Mutating a minibinder against phosphoribosylglycinamide formyltransferase

The surface that this 64-residue minibinder covers on phosphoribosylglycinamide formyltransferase combines hydrophobic strands, an adjoining loop and helices bearing arginines. The binder lays its own strand between the target's strands, while its helices and loops cover the neighbouring surface. All structures and outcomes here come from computation, not experiment.

Target sequence: MLSLVNAARAGRIPALPAVVIANVAGAQGLHAARDLGVPTAVVEHQASANRREHDGKVLEVLREHDADLVCLAGYMRLLSPAFIAAYPGRILNIHPSLLPAFPGPDAQRQALEHGVKISGCTVHFVDEQLDHGPVVAQAAVPVKDDDDEDLLSARILEAEHRLYAEVLRRYYLGHLVVSGRRVRIQEPADE

Starting binder sequence: MILTAKVKKLWRKFEKETSDIDFENGKLSPEDREKLDEKYEEFVKELKKKDGVARFFIIDYDYR

The predicted pose of the binder on its target:
Amino acid sequence: MLSLVNAARAGRIPALPAVVIANVAGAQGLHAARDLGVPTAVVEHQASANRREHDGKVLEVLREHDADLVCLAGYMRLLSPAFIAAYPGRILNIHPSLLPAFPGPDAQRQALEHGVKISGCTVHFVDEQLDHGPVVAQAAVPVKDDDDEDLLSARILEAEHRLYAEVLRRYYLGHLVVSGRRVRIQEPADE
Amino acid sequence: MILTAKVKKLWRKFEKETSDIDFENGKLSPEDREKLDEKYEEFVKELKKKDGVARFFIIDYDYR
């Protein structure tokens, strides 16, 4: 998800990208991150016996880079309780649907097969359940009559890029107020 | 993490200096890319002189 790196480098997020972690060595995101001078790491999920072991390796990388917030993209696995406990209230994910609709993998295909006219994307805090934590923000995206999965996915991805960057901006500016499952965006105070 | 007033001020300057550049909707011109890179480098250098640098991780996975 290089859009967050690019947004930070363009003055849209008041924070620096610390590291990009991918699960495969050949991921295009890694090459582009390296070209921009962002540290990268590969933690192959198939090299670990289980989720707990994999998460432990990811946590070690995170500790080495001393970061405040974890931003997940394309992460379709449950995080272990140890991972959640290490970053309480500091893990975000983006999902390509208007949650709670179409959770889990292939959300764009689910939307097309169901025949919805409006889909979108959701940024939410992460808890121990898949696609379940408190919603921070959503963006609606039209589903056109001539869409296939690729066309819809591309349209949603454009919205994802804008939405995720805005959520990070508001997160670091202290605009998010969390109360139970509700996340309120506080009106900007005078600077 | 709570950003200090000085870090916010430095970032607001960076944001303002680059606000006219549309990086989301197309390919950046070489001139605009150079301006962004220059202003980003200035911002990063000033942050290293201050406490409280906010940092975020990106975990970008692809399952096949």

What does N25→D/Y61→E do to the starting design? Predicted binding is essentially unchanged, so the starting design stays. Binder Y61 lies against target I21, A22, N23 and Y75 and hydrogen-bonds to H54. Glutamate gives up several of these contacts but forms a salt bridge with target R77, which may compensate. Binder position 25 has no stable partner in either form.

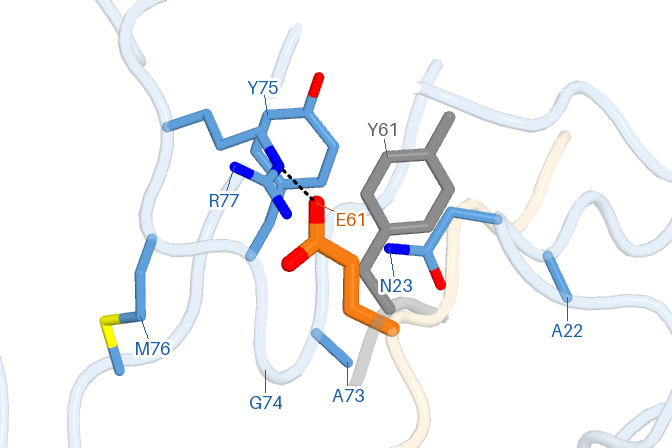
Y61→E near target N23, Y75 and R77, with the old side chain gray, the new one orange and target residues blue. In every panel, a dashed line is a polar contact in that particular model; the text follows the consensus of the predictions, so the two can differ.

How does D60→F/D62→Y fare? It is predicted to be neutral and is not adopted. Phenylalanine at binder position 60 loses the hydrogen bond to the backbone of target M1 but adds contact with A73, plausibly an even trade. Both mutated positions keep their own backbone hydrogen bonds, to target I21 and N23.

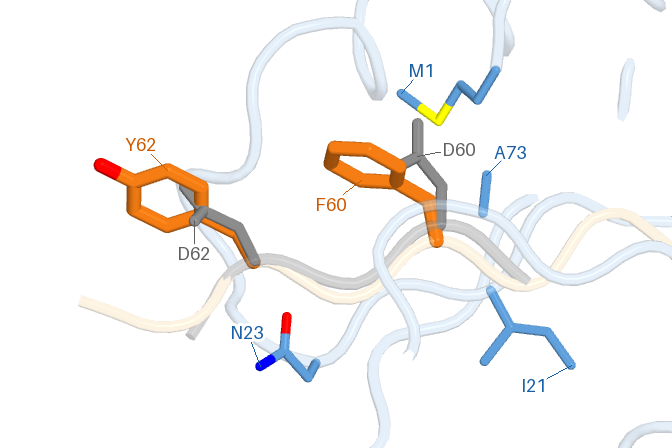
D60→F/D62→Y with target M1, I21, N23 and A73.

What happens with Y40→D/Y61→S? Predicted binding is sharply reduced, and the model finds no reliable placement for the binder. The mutant removes one ring from target R9 and another from the patch around target I21 and Y75. Small polar side chains probably cannot cover these surfaces, though either mutation could be the main cause.

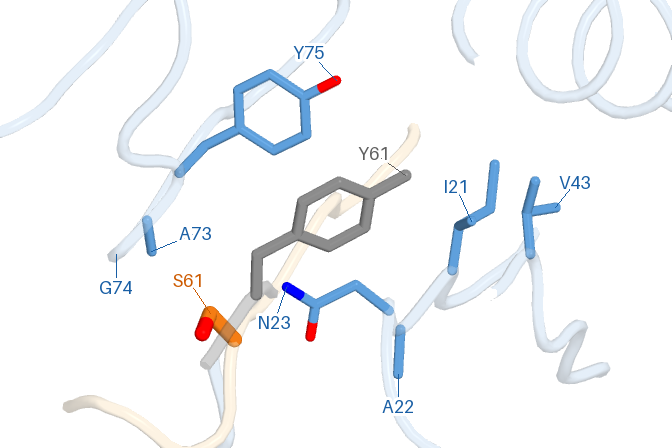
Y61→S with target I21, A22, N23 and Y75.

And R12→Q/F23→E/F56→S? This mutant is predicted to be very damaging, with no trustworthy bound structure. Binder F56 normally sits among hydrophobic target residues including L4, L16 and L168, while binder F23 covers target A7 and A10. Making both polar likely outweighs any relief from removing the charge of binder R12 near target R169.

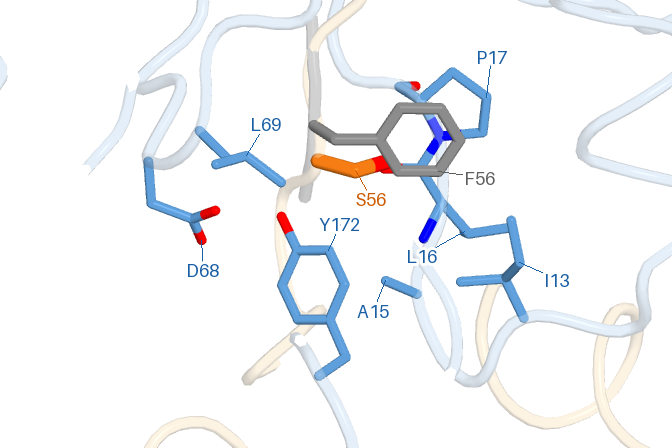
F56→S with target A15, L16, P17 and Y172.

What is the effect of D37→P/L47→V? It is predicted to be strongly deleterious. Binder position 37 loses its salt bridge with target R9, and the shorter valine no longer reaches target L16. Proline may also distort the binder's second helix, which holds both positions, because it cannot donate a backbone hydrogen bond.

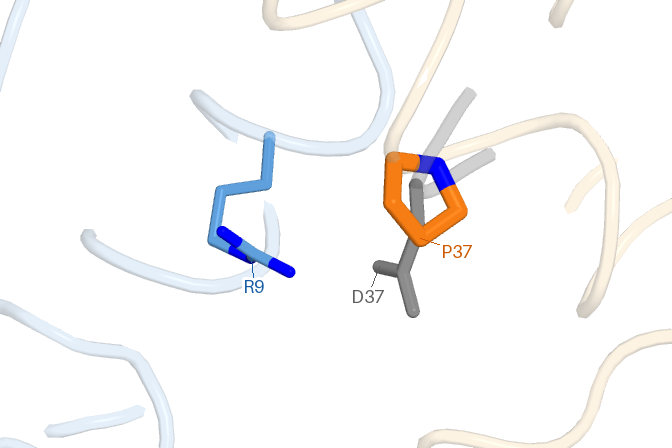
D37→P beside target R9.

How does the interface respond to F56→Y/D60→K? Predicted binding is reduced. The tyrosine hydrogen-bonds to the backbone of target L4 but loses packing against L4 and A8, suggesting that a hydroxyl fits awkwardly in this hydrophobic pocket. The lysine gives up contact with target M1, and the salt bridge from binder E15 to target R169 also disappears.

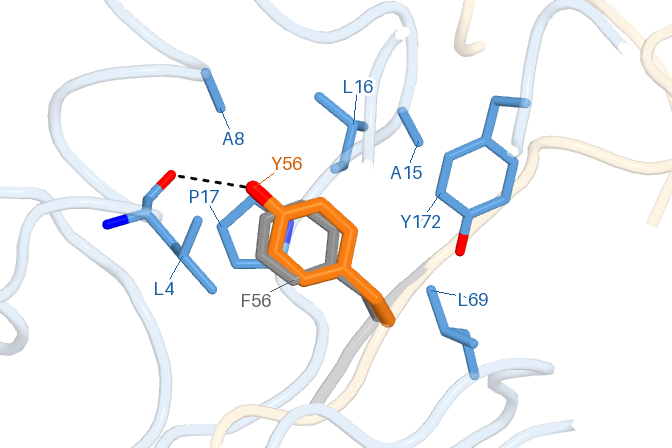
F56→Y with target L4, A8, L16 and Y172.

What about E24→Y/A54→K? Predicted binding is improved, and this becomes the best design so far. Binder Y24 rests against target R162, as the glutamate did, and an aromatic ring can suit the flat, charged end of arginine. Binder K54 keeps the backbone bond to target L16 and exchanges contact with A15 for acidic D68. Either change could supply the gain.

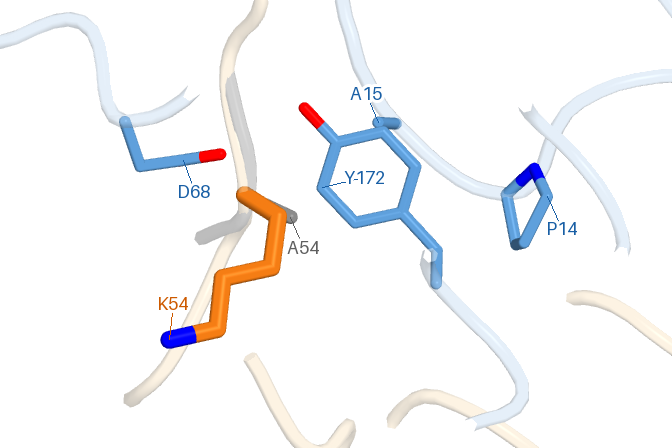
A54→K with target P14, A15, D68 and Y172.

On that background, what does F23→V/Y40→A/F57→M do? It is predicted to be very harmful. Valine lets go of target N6, A7 and A10, while alanine touches A10 in place of A8, R9 and L16. Methionine keeps the strand's backbone bonds with less side-chain contact. The combined loss of aromatic surface may be responsible, but no single ring can be blamed.

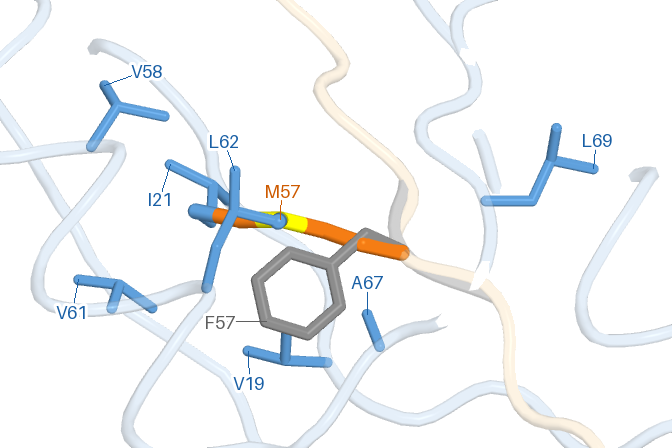
F57→M with target V19, I21, L62 and A67.

How does F14→H/L36→I/Y63→N compare? Predicted binding is reduced relative to the best design so far. Histidine replaces packing on target A10 and G11 with a hydrogen bond to the R9 backbone, and isoleucine shifts from target A10 to R9. Asparagine retains target M76 but loses H45, Y75 and R77. Thinner coverage of either patch could explain the decline.

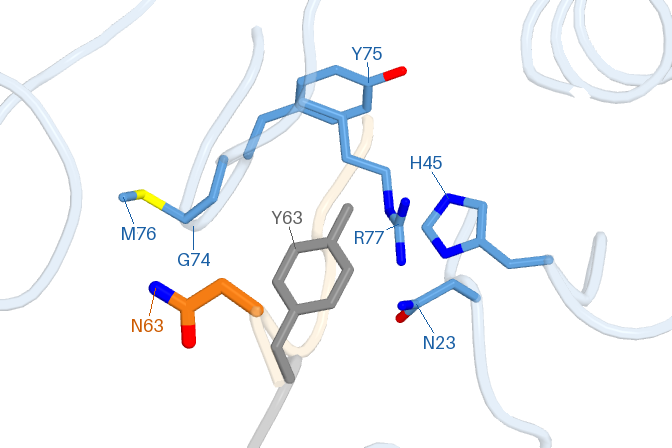
Y63→N with target H45, Y75, M76 and R77.

What comes of F57→A/I58→V? The pair is predicted to be beneficial and is carried forward. Alanine sheds the ring's contacts with target V19, L62, H65 and their neighbours, while valine still touches target L4. Both keep their backbone bonds to the flanking target strands. The contacts do not explain the gain, although smaller side chains might let the binder's strand settle with less strain.

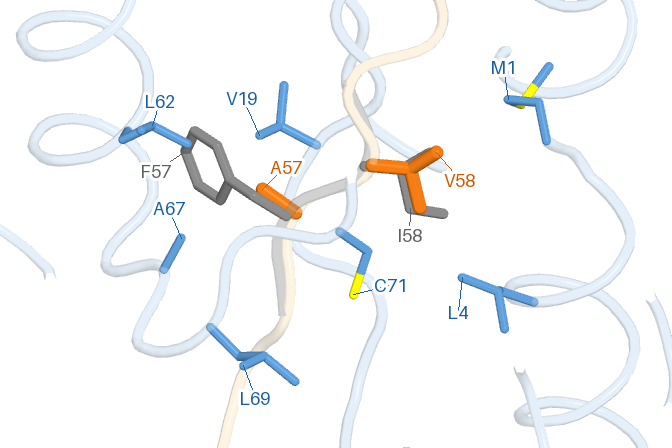
F57→A/I58→V with target L4, V19, L62, L69 and C71.

What does N25→D/L28→Y/D62→N bring? The mutant is predicted to be deleterious. Binder position 25 loses a hydrogen bond it now makes to target R162, the tyrosine only grazes target N6, and binder position 62 keeps its backbone bond to target N23. Binder W11 also loses contacts with target R12, I13 and R169, so part of the cost may be indirect.

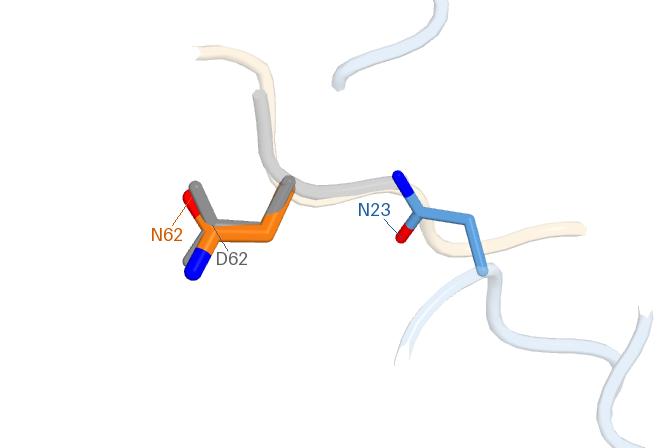
D62→N beside target N23.

Where does W11→Y/N25→D lead? Predicted binding is reduced. Binder W11 spans the target loop from G11 to P14 and reaches R169 and L173, whereas tyrosine contacts only P14 and A15. Binder D25 gains a salt bridge with target R162 but sits near the like charge of target E158. The smaller ring's shorter reach is a plausible cause, though it is not tested alone.

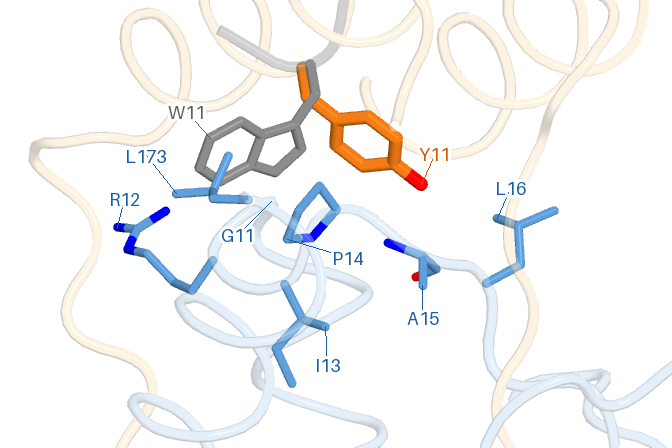
W11→Y with target G11 through L16 and L173.

And Y61→M/Y63→V? These mutations are predicted to be harmful. Methionine stays against target N23 and Y75 but loses the hydrogen bond to H54 and the backbone pairing with A73. Valine touches only target R77. The end of the binder's strand seems to lose anchoring without gaining a polar partner in return.

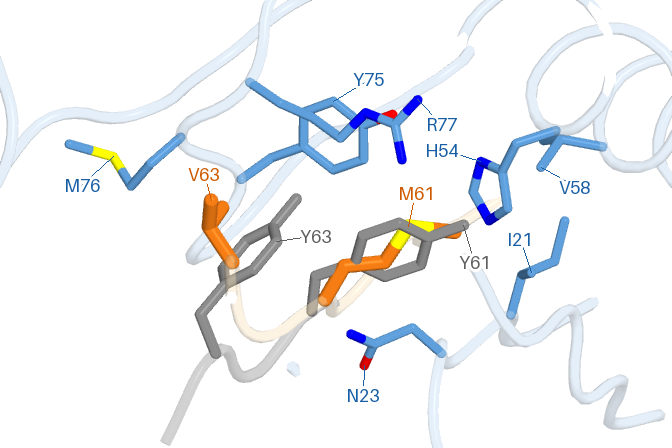
Y61→M/Y63→V with target N23, H54, Y75 and R77.

What follows from F23→P/N25→D/Y61→E? The combination is predicted to be advantageous and becomes the best design so far. Proline lies against target A10 and R12 and may stiffen its loop, where binder D22 gains a salt bridge with target R162 and binder D25 makes only glancing contact. Binder E61 pairs with target R77 and hydrogen-bonds to H45. Since N25→D/Y61→E is neutral in the starting design, proline may make the difference, but the background has changed too.

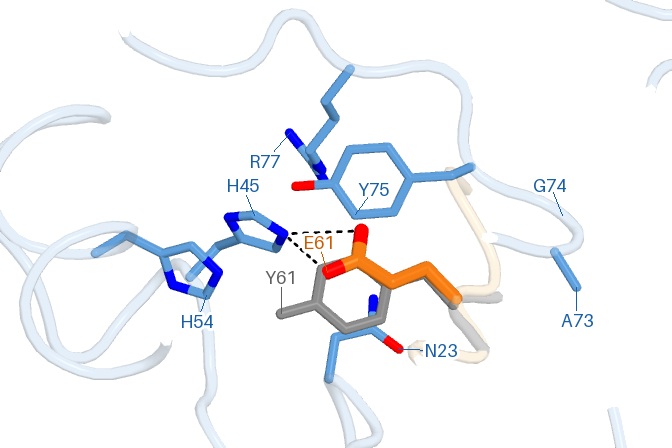
Y61→E with target N23, H45, Y75 and R77.

How does I21→R/D60→Y turn out? Predicted binding is greatly reduced. Arginine keeps the backbone bond to target R12, and tyrosine adds contacts with target V20, A22, A27, Q28 and A73. Meanwhile binder W11 loses contacts with target R12, I13 and R169. Phenylalanine at binder position 60 is tolerated in an earlier mutant, so a ring there is not a sufficient explanation, and the cause remains uncertain.

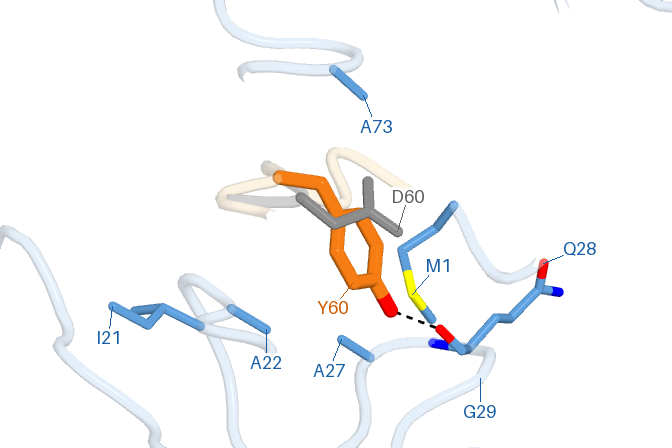
D60→Y with target M1, A22, A27, Q28 and A73.

The best design overall carries F23→P/E24→Y/N25→D/A54→K/F57→A/I58→V/Y61→E. Its predicted binding is greatly improved over the start, and its interface is modelled with confidence.

Final binder sequence: MILTAKVKKLWRKFEKETSDIDPYDGKLSPEDREKLDEKYEEFVKELKKKDGVKRFAVIDEDYR

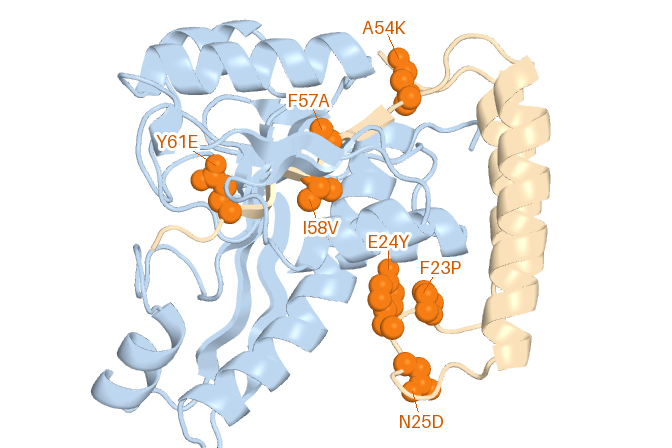
The final complex, with the target pale blue, the binder pale orange and side chains that differ from the start as orange spheres.

What, then, does this target want? The predictions favor a binder strand whose backbone pairs with target L16 to I21 on one side and D68 to A73 on the other. Along the binder, they favor phenylalanine at 56 for the hydrophobic pocket, small nonpolar residues at 57 and 58, glutamate or tyrosine at 61, and tyrosine at 63. Binder K54 near target D68 is favored together with binder Y24 against target R162.

Beyond the strand, the preferred designs keep binder W11 and F14 over the target loop around G11, and binder D37 and Y40 against target R9, with proline or phenylalanine at binder position 23. The predictions argue against polar residues at binder position 56, small ones at 40, proline at 37 in the second helix, and I21→R combined with D60→Y. Because every mutant combines mutations, each single-position preference is an inference.